How does an antibody grip a surface where acidic and basic side chains sit side by side? This site on the PRD domain of the Bacillus subtilis transcription antiterminator LicT mixes glutamates, lysines and arginine with hydrophobic patches, so a charge that suits one residue may repel its neighbor.

Target sequence: NIINITKVMQEILSIVKYHFKIEFNEESLHYYRFVTHLKFFAQRLFNGTHMESQDDFLLDTVKEKYHRAYECTKKIQTYIEREYEHKLTSDELLYLTIHIERVVKQA

Starting antibody Fv: VH: QVQLVQSGAEVKKPGASVKVSCKASGYTSDEASFNWMRQAPGQGLEWMGWIKQKNGDTTYADKFQGRVTFTLDTSISTAYMELSRLRSDDTAVYYCARMFPLGETPAFAKWGQGTLVTVSS VL: DVVMTQSPLSLPVTLGQPASISCRSSQSLVNSKGTNLLHWYLQKPGQSPQLLIYLASKRDWGVPDRFSGSGSGTDFTLKISRVEAEDVGVYYCMQNIGGRATFGQGTKLEIK

In silico complex, binder last:
């Protein structure tokens, strides 16, 4: 459902923009990759495809290294759980955190 | 997005039964439960119990045990609350709400619009 | 059953001033993971209740940061730093430890 995918993507982008108080560089490669990731994430969400949870050790490392990006990812987690009753997997948390870190470093 | 739509208002006589429906729409998990509350005019909220979507397990508040029954039609994502042997003090707005226990918010984040049930002779 | 007691039951407030609502439980609301299963709801006039604060101190999605919750165990507080006209309604605390919920009596907040 393209309308629902767009809505989720827009809300996640808004959460990131508000959390870091930035404007995105929409011409950057990191922004393009982040938006592409959000599209596939939203598609999986609405198709009901479950991401397998991997070893949490990698996520624990990323939590400490990219603390501010991870705090933003937790806000996204709250949004997704509230609106779509989906608990983000460790891999989903990890991937979002890494993409957010990269896109906000360029801002 | 999860939305809950309840059936319309009902007027009943004492001794009758009422059945209120609550339809969940949007992208929902079968791990969530439907919770039922009621609120008599000018009064506070009162929890009546819940039913798990996945397996139909129920828990009823002691006050309502024996008079209330929760059921599901999972094919249309709808929960039902039936209250029997109605009395005038059962006049209230009845609410359904969803609770998703696996997430970070083990509380009633989504509520239906409420269903007024009036019991009068 | 766990009894939830709110005070005050009626709370007239001047616009722009702070407000504070207390909620006390008859037994500890801390679960085996150390989490306080205490939540706050607002019911605006003519509307369904809406979640404000969950797990004692966490704001639900979209709730303004002028709302804050605190407390642990049996004593909990909801604070509004600056009351706005849209904050009018009845505030309820609720516990759901052990999977069985009970609500406080409600606190009616009005602009005086």

All structures and outcomes here are computed rather than measured, and real binding may differ. Numbering is sequential along each chain, not by an antibody scheme. Binder residues are marked VH or VL, and unmarked residues are the target's.

At the start, CDR-H3 lies along a helix end and the following loop, from Q77 to K87. VH Y27 meets F46 and Y84, while VL D60 and VL W61 engage R82. Each round mutates the baseline, the best design so far, and is judged against it.

What does VH P101H do in CDR-H3? It is predicted to boost binding, and it enters the baseline. Neither proline nor histidine makes a lasting target contact, but the adjacent VH F100 now rests against E81. The benefit may be indirect, with the loop settling differently once proline no longer restricts its backbone.

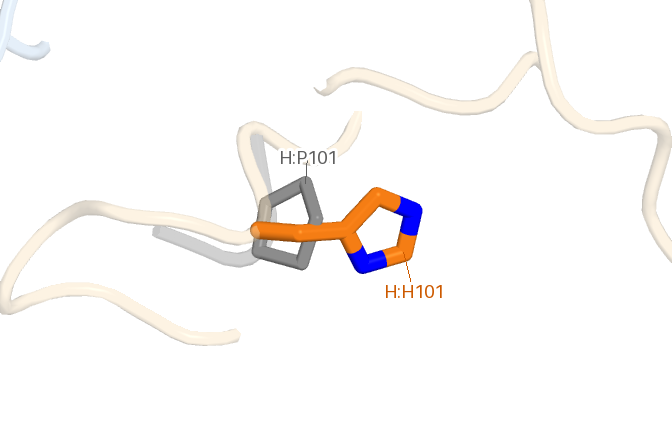
VH P101H, with the old side chain gray and the new one orange; target residues, blue in close-ups, are too distant to appear here. Throughout, dashed lines are the polar contacts of just the one model drawn; some don't hold up in repeat predictions, and the text doesn't count them.

How does a charge reversal in the same loop, VH E104R, fare? Predicted binding is probably reduced, so the baseline stands. Arginine removes a like-charge pairing with E81, keeps the backbone hydrogen bond to it and adds a hydrogen bond to Q77. However, it brings positive charge near K74, while VH L102 loses its backbone bond to K87 and VL W61 leaves R82. These costs may outweigh the gains.

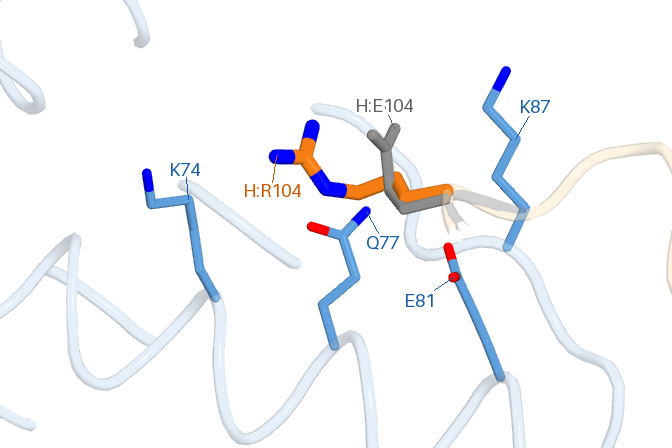
VH E104R with target K74, Q77, E81 and K87.

What happens when VH F100N puts a small amide in CDR-H3? Computed binding goes down sharply, and the mutation is dropped. Phenylalanine lies against E81, E85, H86 and K87, whereas the asparagine variant cannot be placed reliably on the target. Even charged side chains have nonpolar stretches, and a broad ring plausibly covers them better.

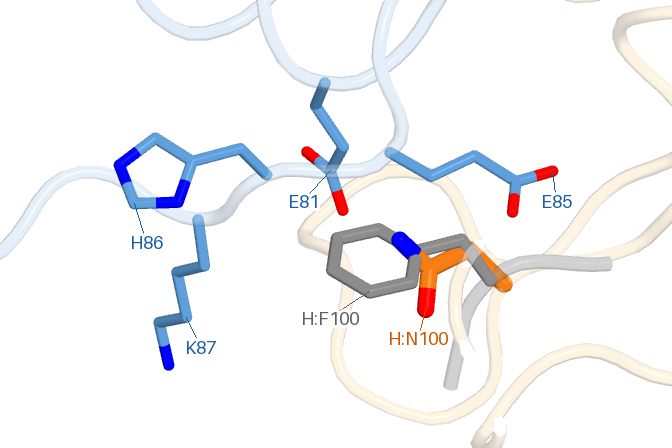
VH F100N with target E81, E85, H86 and K87.

Does lengthening an acid in CDR-L2, through VL D60E, matter? Predicted binding is essentially unchanged, and aspartate stays. Both acids form a salt bridge with R82. The glutamate, VH T105 and VH A109 add contact with that arginine while VL W61 loses it, a rearrangement with no evident net benefit.

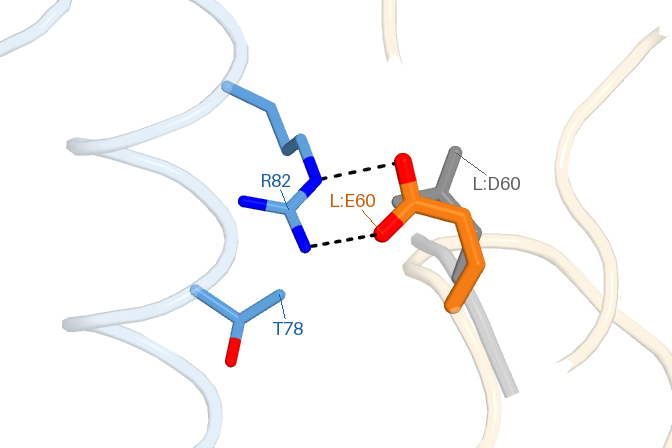
VL D60E beside target T78 and R82.

What about a pair of CDR-H3 lysines, VH E104K/T105K? They are predicted to destabilize the complex greatly and are not kept. In the baseline, VH E104 bonds to E81 through its backbone and VH T105 just grazes it; the variant has no dependable binding geometry. Added positive charge near R82 and K87 may be responsible, though neither mutation is tested alone.

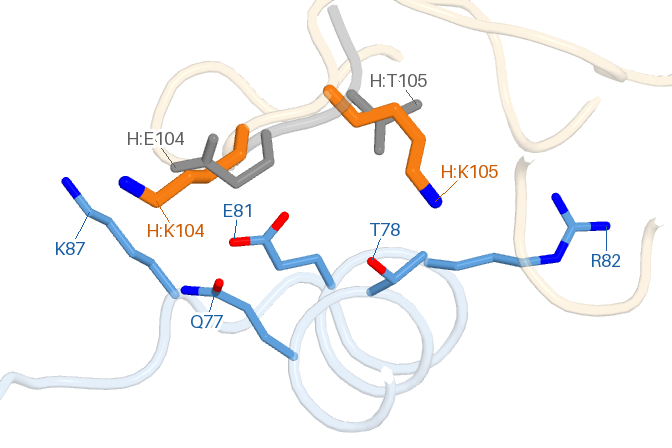
VH E104K/T105K with target Q77, T78, E81, R82 and K87.

What comes of giving a CDR-H3 glycine a side chain, with VH G103T? The mutation is predicted to be harmless, but is not adopted. Glycine only brushes E81, while threonine hydrogen-bonds to it, and VH T105 gains a bond to R82. Meanwhile VH E104 gives up its backbone bond and packing with E81, so the loop seems to trade one hold for another.

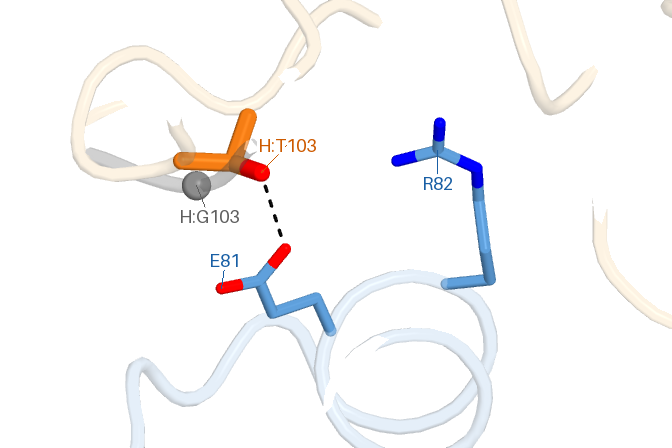
VH G103T near target E81 and R82.

How does an aromatic ring in CDR-L2, VL D60Y, compare? It is predicted to diminish binding, and the baseline is retained. Tyrosine leans on T78 and R82, but the salt bridge to R82 is gone, as is the contact between VH Y27 and F46. Since glutamate is tolerated here, negative charge appears to matter more than added surface.

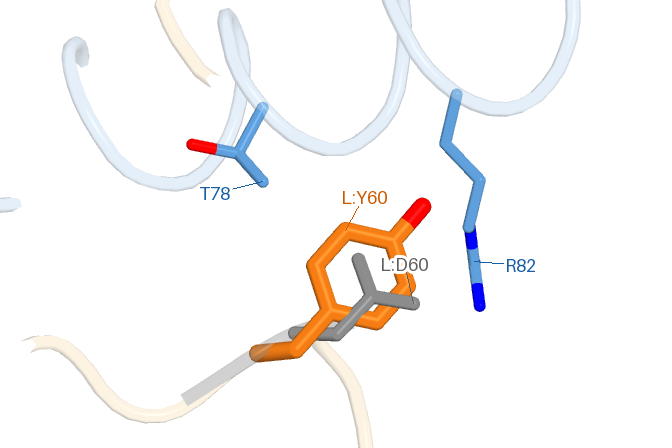
VL D60Y beside target T78 and R82.

What follows from VH F100R/A109Q, both in CDR-H3? Predicted binding is greatly reduced, and neither is carried forward. The pair replaces the ring lying across E81 and E85 to K87, along with an alanine at the edge of R82. No trustworthy pose emerges. Loss of the ring would fit the asparagine result, but the glutamine may contribute.

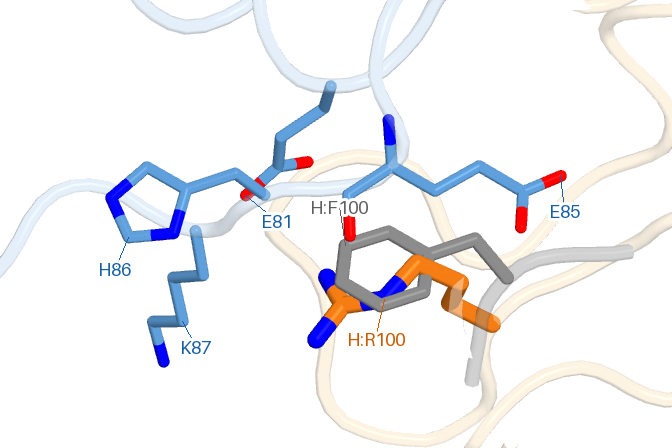
VH F100R with target E81, E85, H86 and K87.

And if VH E104D is combined with VL N31D in CDR-L1? Computed binding stays about level, so the baseline does not change. The shorter VH acid remains near E81 and keeps its backbone bond there, adding a hydrogen bond to Q77 and a salt bridge with K87. Losses elsewhere, including the VH L102 bond to K87, may offset this. VL position 31 has no persistent target contact either way.

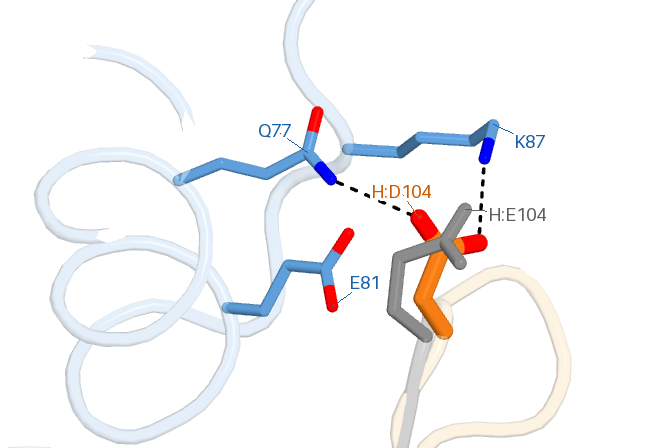
VH E104D with target Q77, E81 and K87.

Where does VH F100I/E104D lead? This round is predicted to be very harmful and is discarded. The baseline's contacts from E81 to K87 give way to a pose too uncertain to interpret. Because the aspartate is tolerated in the previous round, suspicion falls on isoleucine, whose branched shape may substitute poorly for a flat ring.

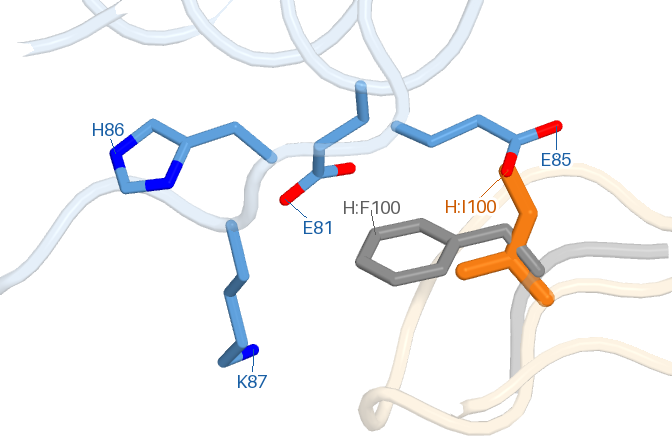
VH F100I with target E81, E85, H86 and K87.

What if the isoleucine has a CDR-H1 partner instead, in VH E31D/F100I? Computed binding goes down steeply, and the pair is set aside. VH E31 has no stable target contact to lose, unlike VH F100, and the variant finds no convincing placement. The mutation shared with the previous round is the likelier cause, although it is never isolated.

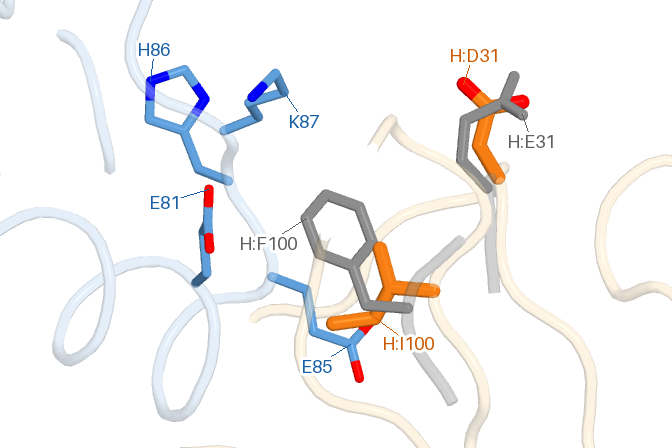
VH E31D/F100I with target E81, E85, H86 and K87.

Does a polar swap in CDR-H3, VH L102Q, make a difference? It is predicted to be neutral, and leucine remains. Both residues lie against K87 and hydrogen-bond to it through the backbone. That bond needs no particular side chain, which may explain the tolerance. New bonds from VH T105 to E81 and R82 come alongside packing losses elsewhere.

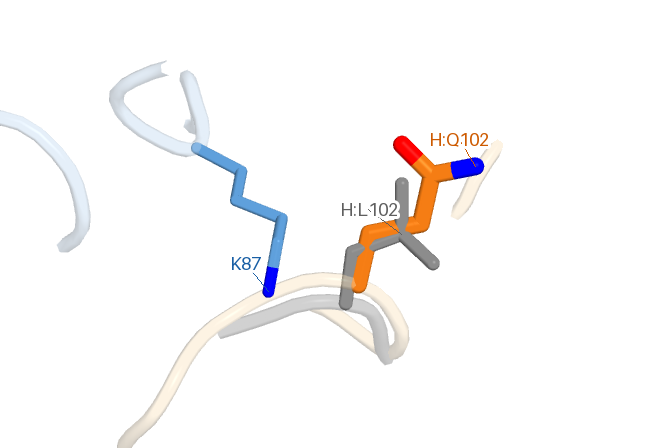
VH L102Q beside target K87.

How does CDR-H3 respond to VH R98Q/F100Y? The pair is predicted to diminish binding severely and is not retained. Glutamine lacks the charge behind the VH R98 salt bridge with E85, and tyrosine adds a hydroxyl to the ring beside that same glutamate. Either could be disruptive, and the modelled complex is too uncertain to tell.

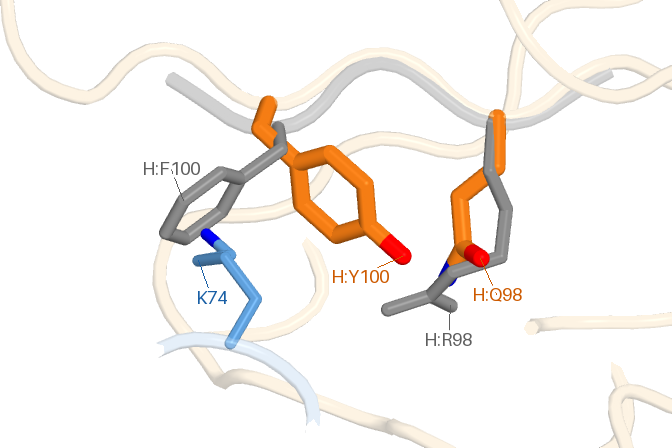
VH R98Q/F100Y with target K74, the old binder superimposed on the new pose.

What is the effect of VH Y27M in CDR-H1? Predicted binding is slightly improved, and methionine joins the baseline. Tyrosine hydrogen-bonds to N1 and touches F46 and Y84. Methionine gives up that bond, keeps both aromatic neighbors and also reaches L45. A flexible nonpolar chain may fit this hydrophobic patch a little better.

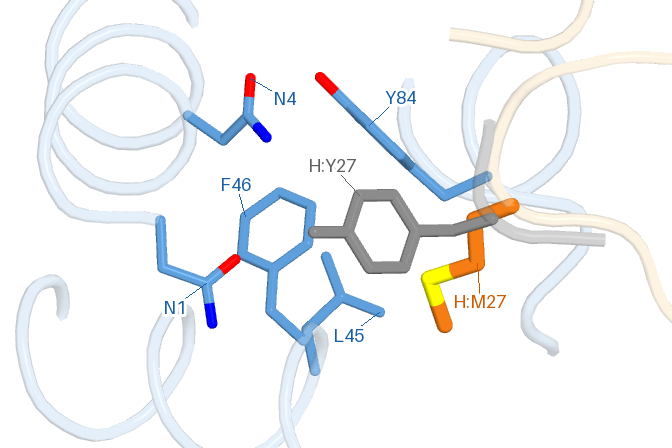
VH Y27M with target N1, N4, L45, F46 and Y84.

What do VH T28L in CDR-H1 and VL K58N in CDR-L2 do together? They are predicted to stabilize the complex slightly, and both are kept. Leucine, like threonine, only skims E85, and asparagine comes marginally into contact with K74, where lysine had no steady partner. The clearer shifts are in CDR-H3: VH T105 hydrogen-bonds to E81, and VH E104 moves its charge away from E81 and rests on Q77. The contacts do not reveal which mutation is responsible.

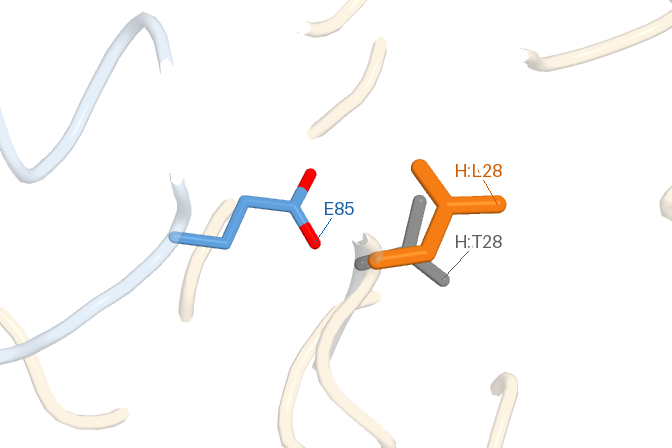
VH T28L beside target E85.

How does VH F100V fare alongside VL G98D in CDR-L3? The combination is predicted to be harmful, and the baseline holds. Valine still touches E81 and E85 but misses H86 and K87, while VL position 98 has no regular target contact before or after. Valine's shorter reach is a plausible cause, though the two effects are not separated.

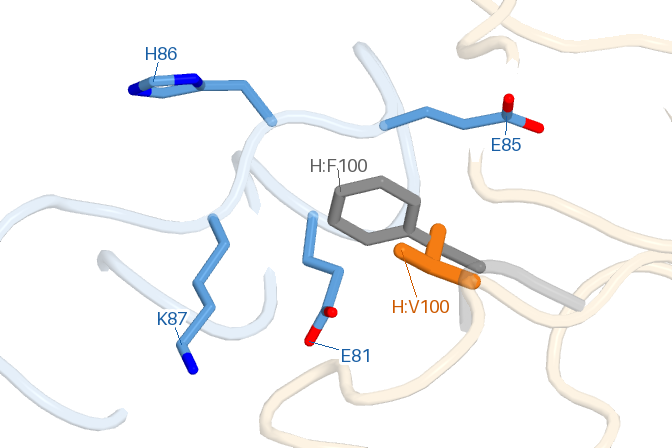
VH F100V with target E81, E85, H86 and K87.

The best design overall carries VH Y27M/T28L/P101H and VL K58N. Its predicted binding is greatly improved over the start, with moderate confidence in the modelled interface.

Final sequence: VH: QVQLVQSGAEVKKPGASVKVSCKASGMLSDEASFNWMRQAPGQGLEWMGWIKQKNGDTTYADKFQGRVTFTLDTSISTAYMELSRLRSDDTAVYYCARMFHLGETPAFAKWGQGTLVTVSS VL: DVVMTQSPLSLPVTLGQPASISCRSSQSLVNSKGTNLLHWYLQKPGQSPQLLIYLASNRDWGVPDRFSGSGSGTDFTLKISRVEAEDVGVYYCMQNIGGRATFGQGTKLEIK

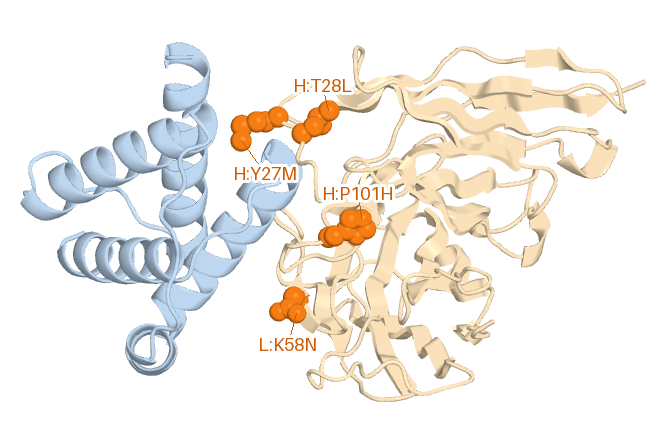
The final complex, with the target pale blue, the binder pale orange and side chains that differ from the start as orange spheres.

What, then, does this target want from a binder? The predictions favor phenylalanine at VH 100, spanning E81, E85, H86 and K87, and an acid at VL 60 facing R82. They slightly prefer methionine to tyrosine at VH 27, against L45, F46 and Y84, and favor histidine over proline at VH 101 despite its lack of steady contact. The final model also has salt bridges from VH R98 to E85, VH E104 to K87 and VH K110 to E83, with VL W61 covering a patch around I15 and Y79, although VH K110 and VL W61 are never varied.

The predictions argue against replacing VH F100, since every variant lacking it fares worse, and against trading the VL 60 salt bridge for bulk. More tentatively, they disfavor positive charge at VH 104 and 105, where the acidic E81 has basic neighbors in K74, R82 and K87.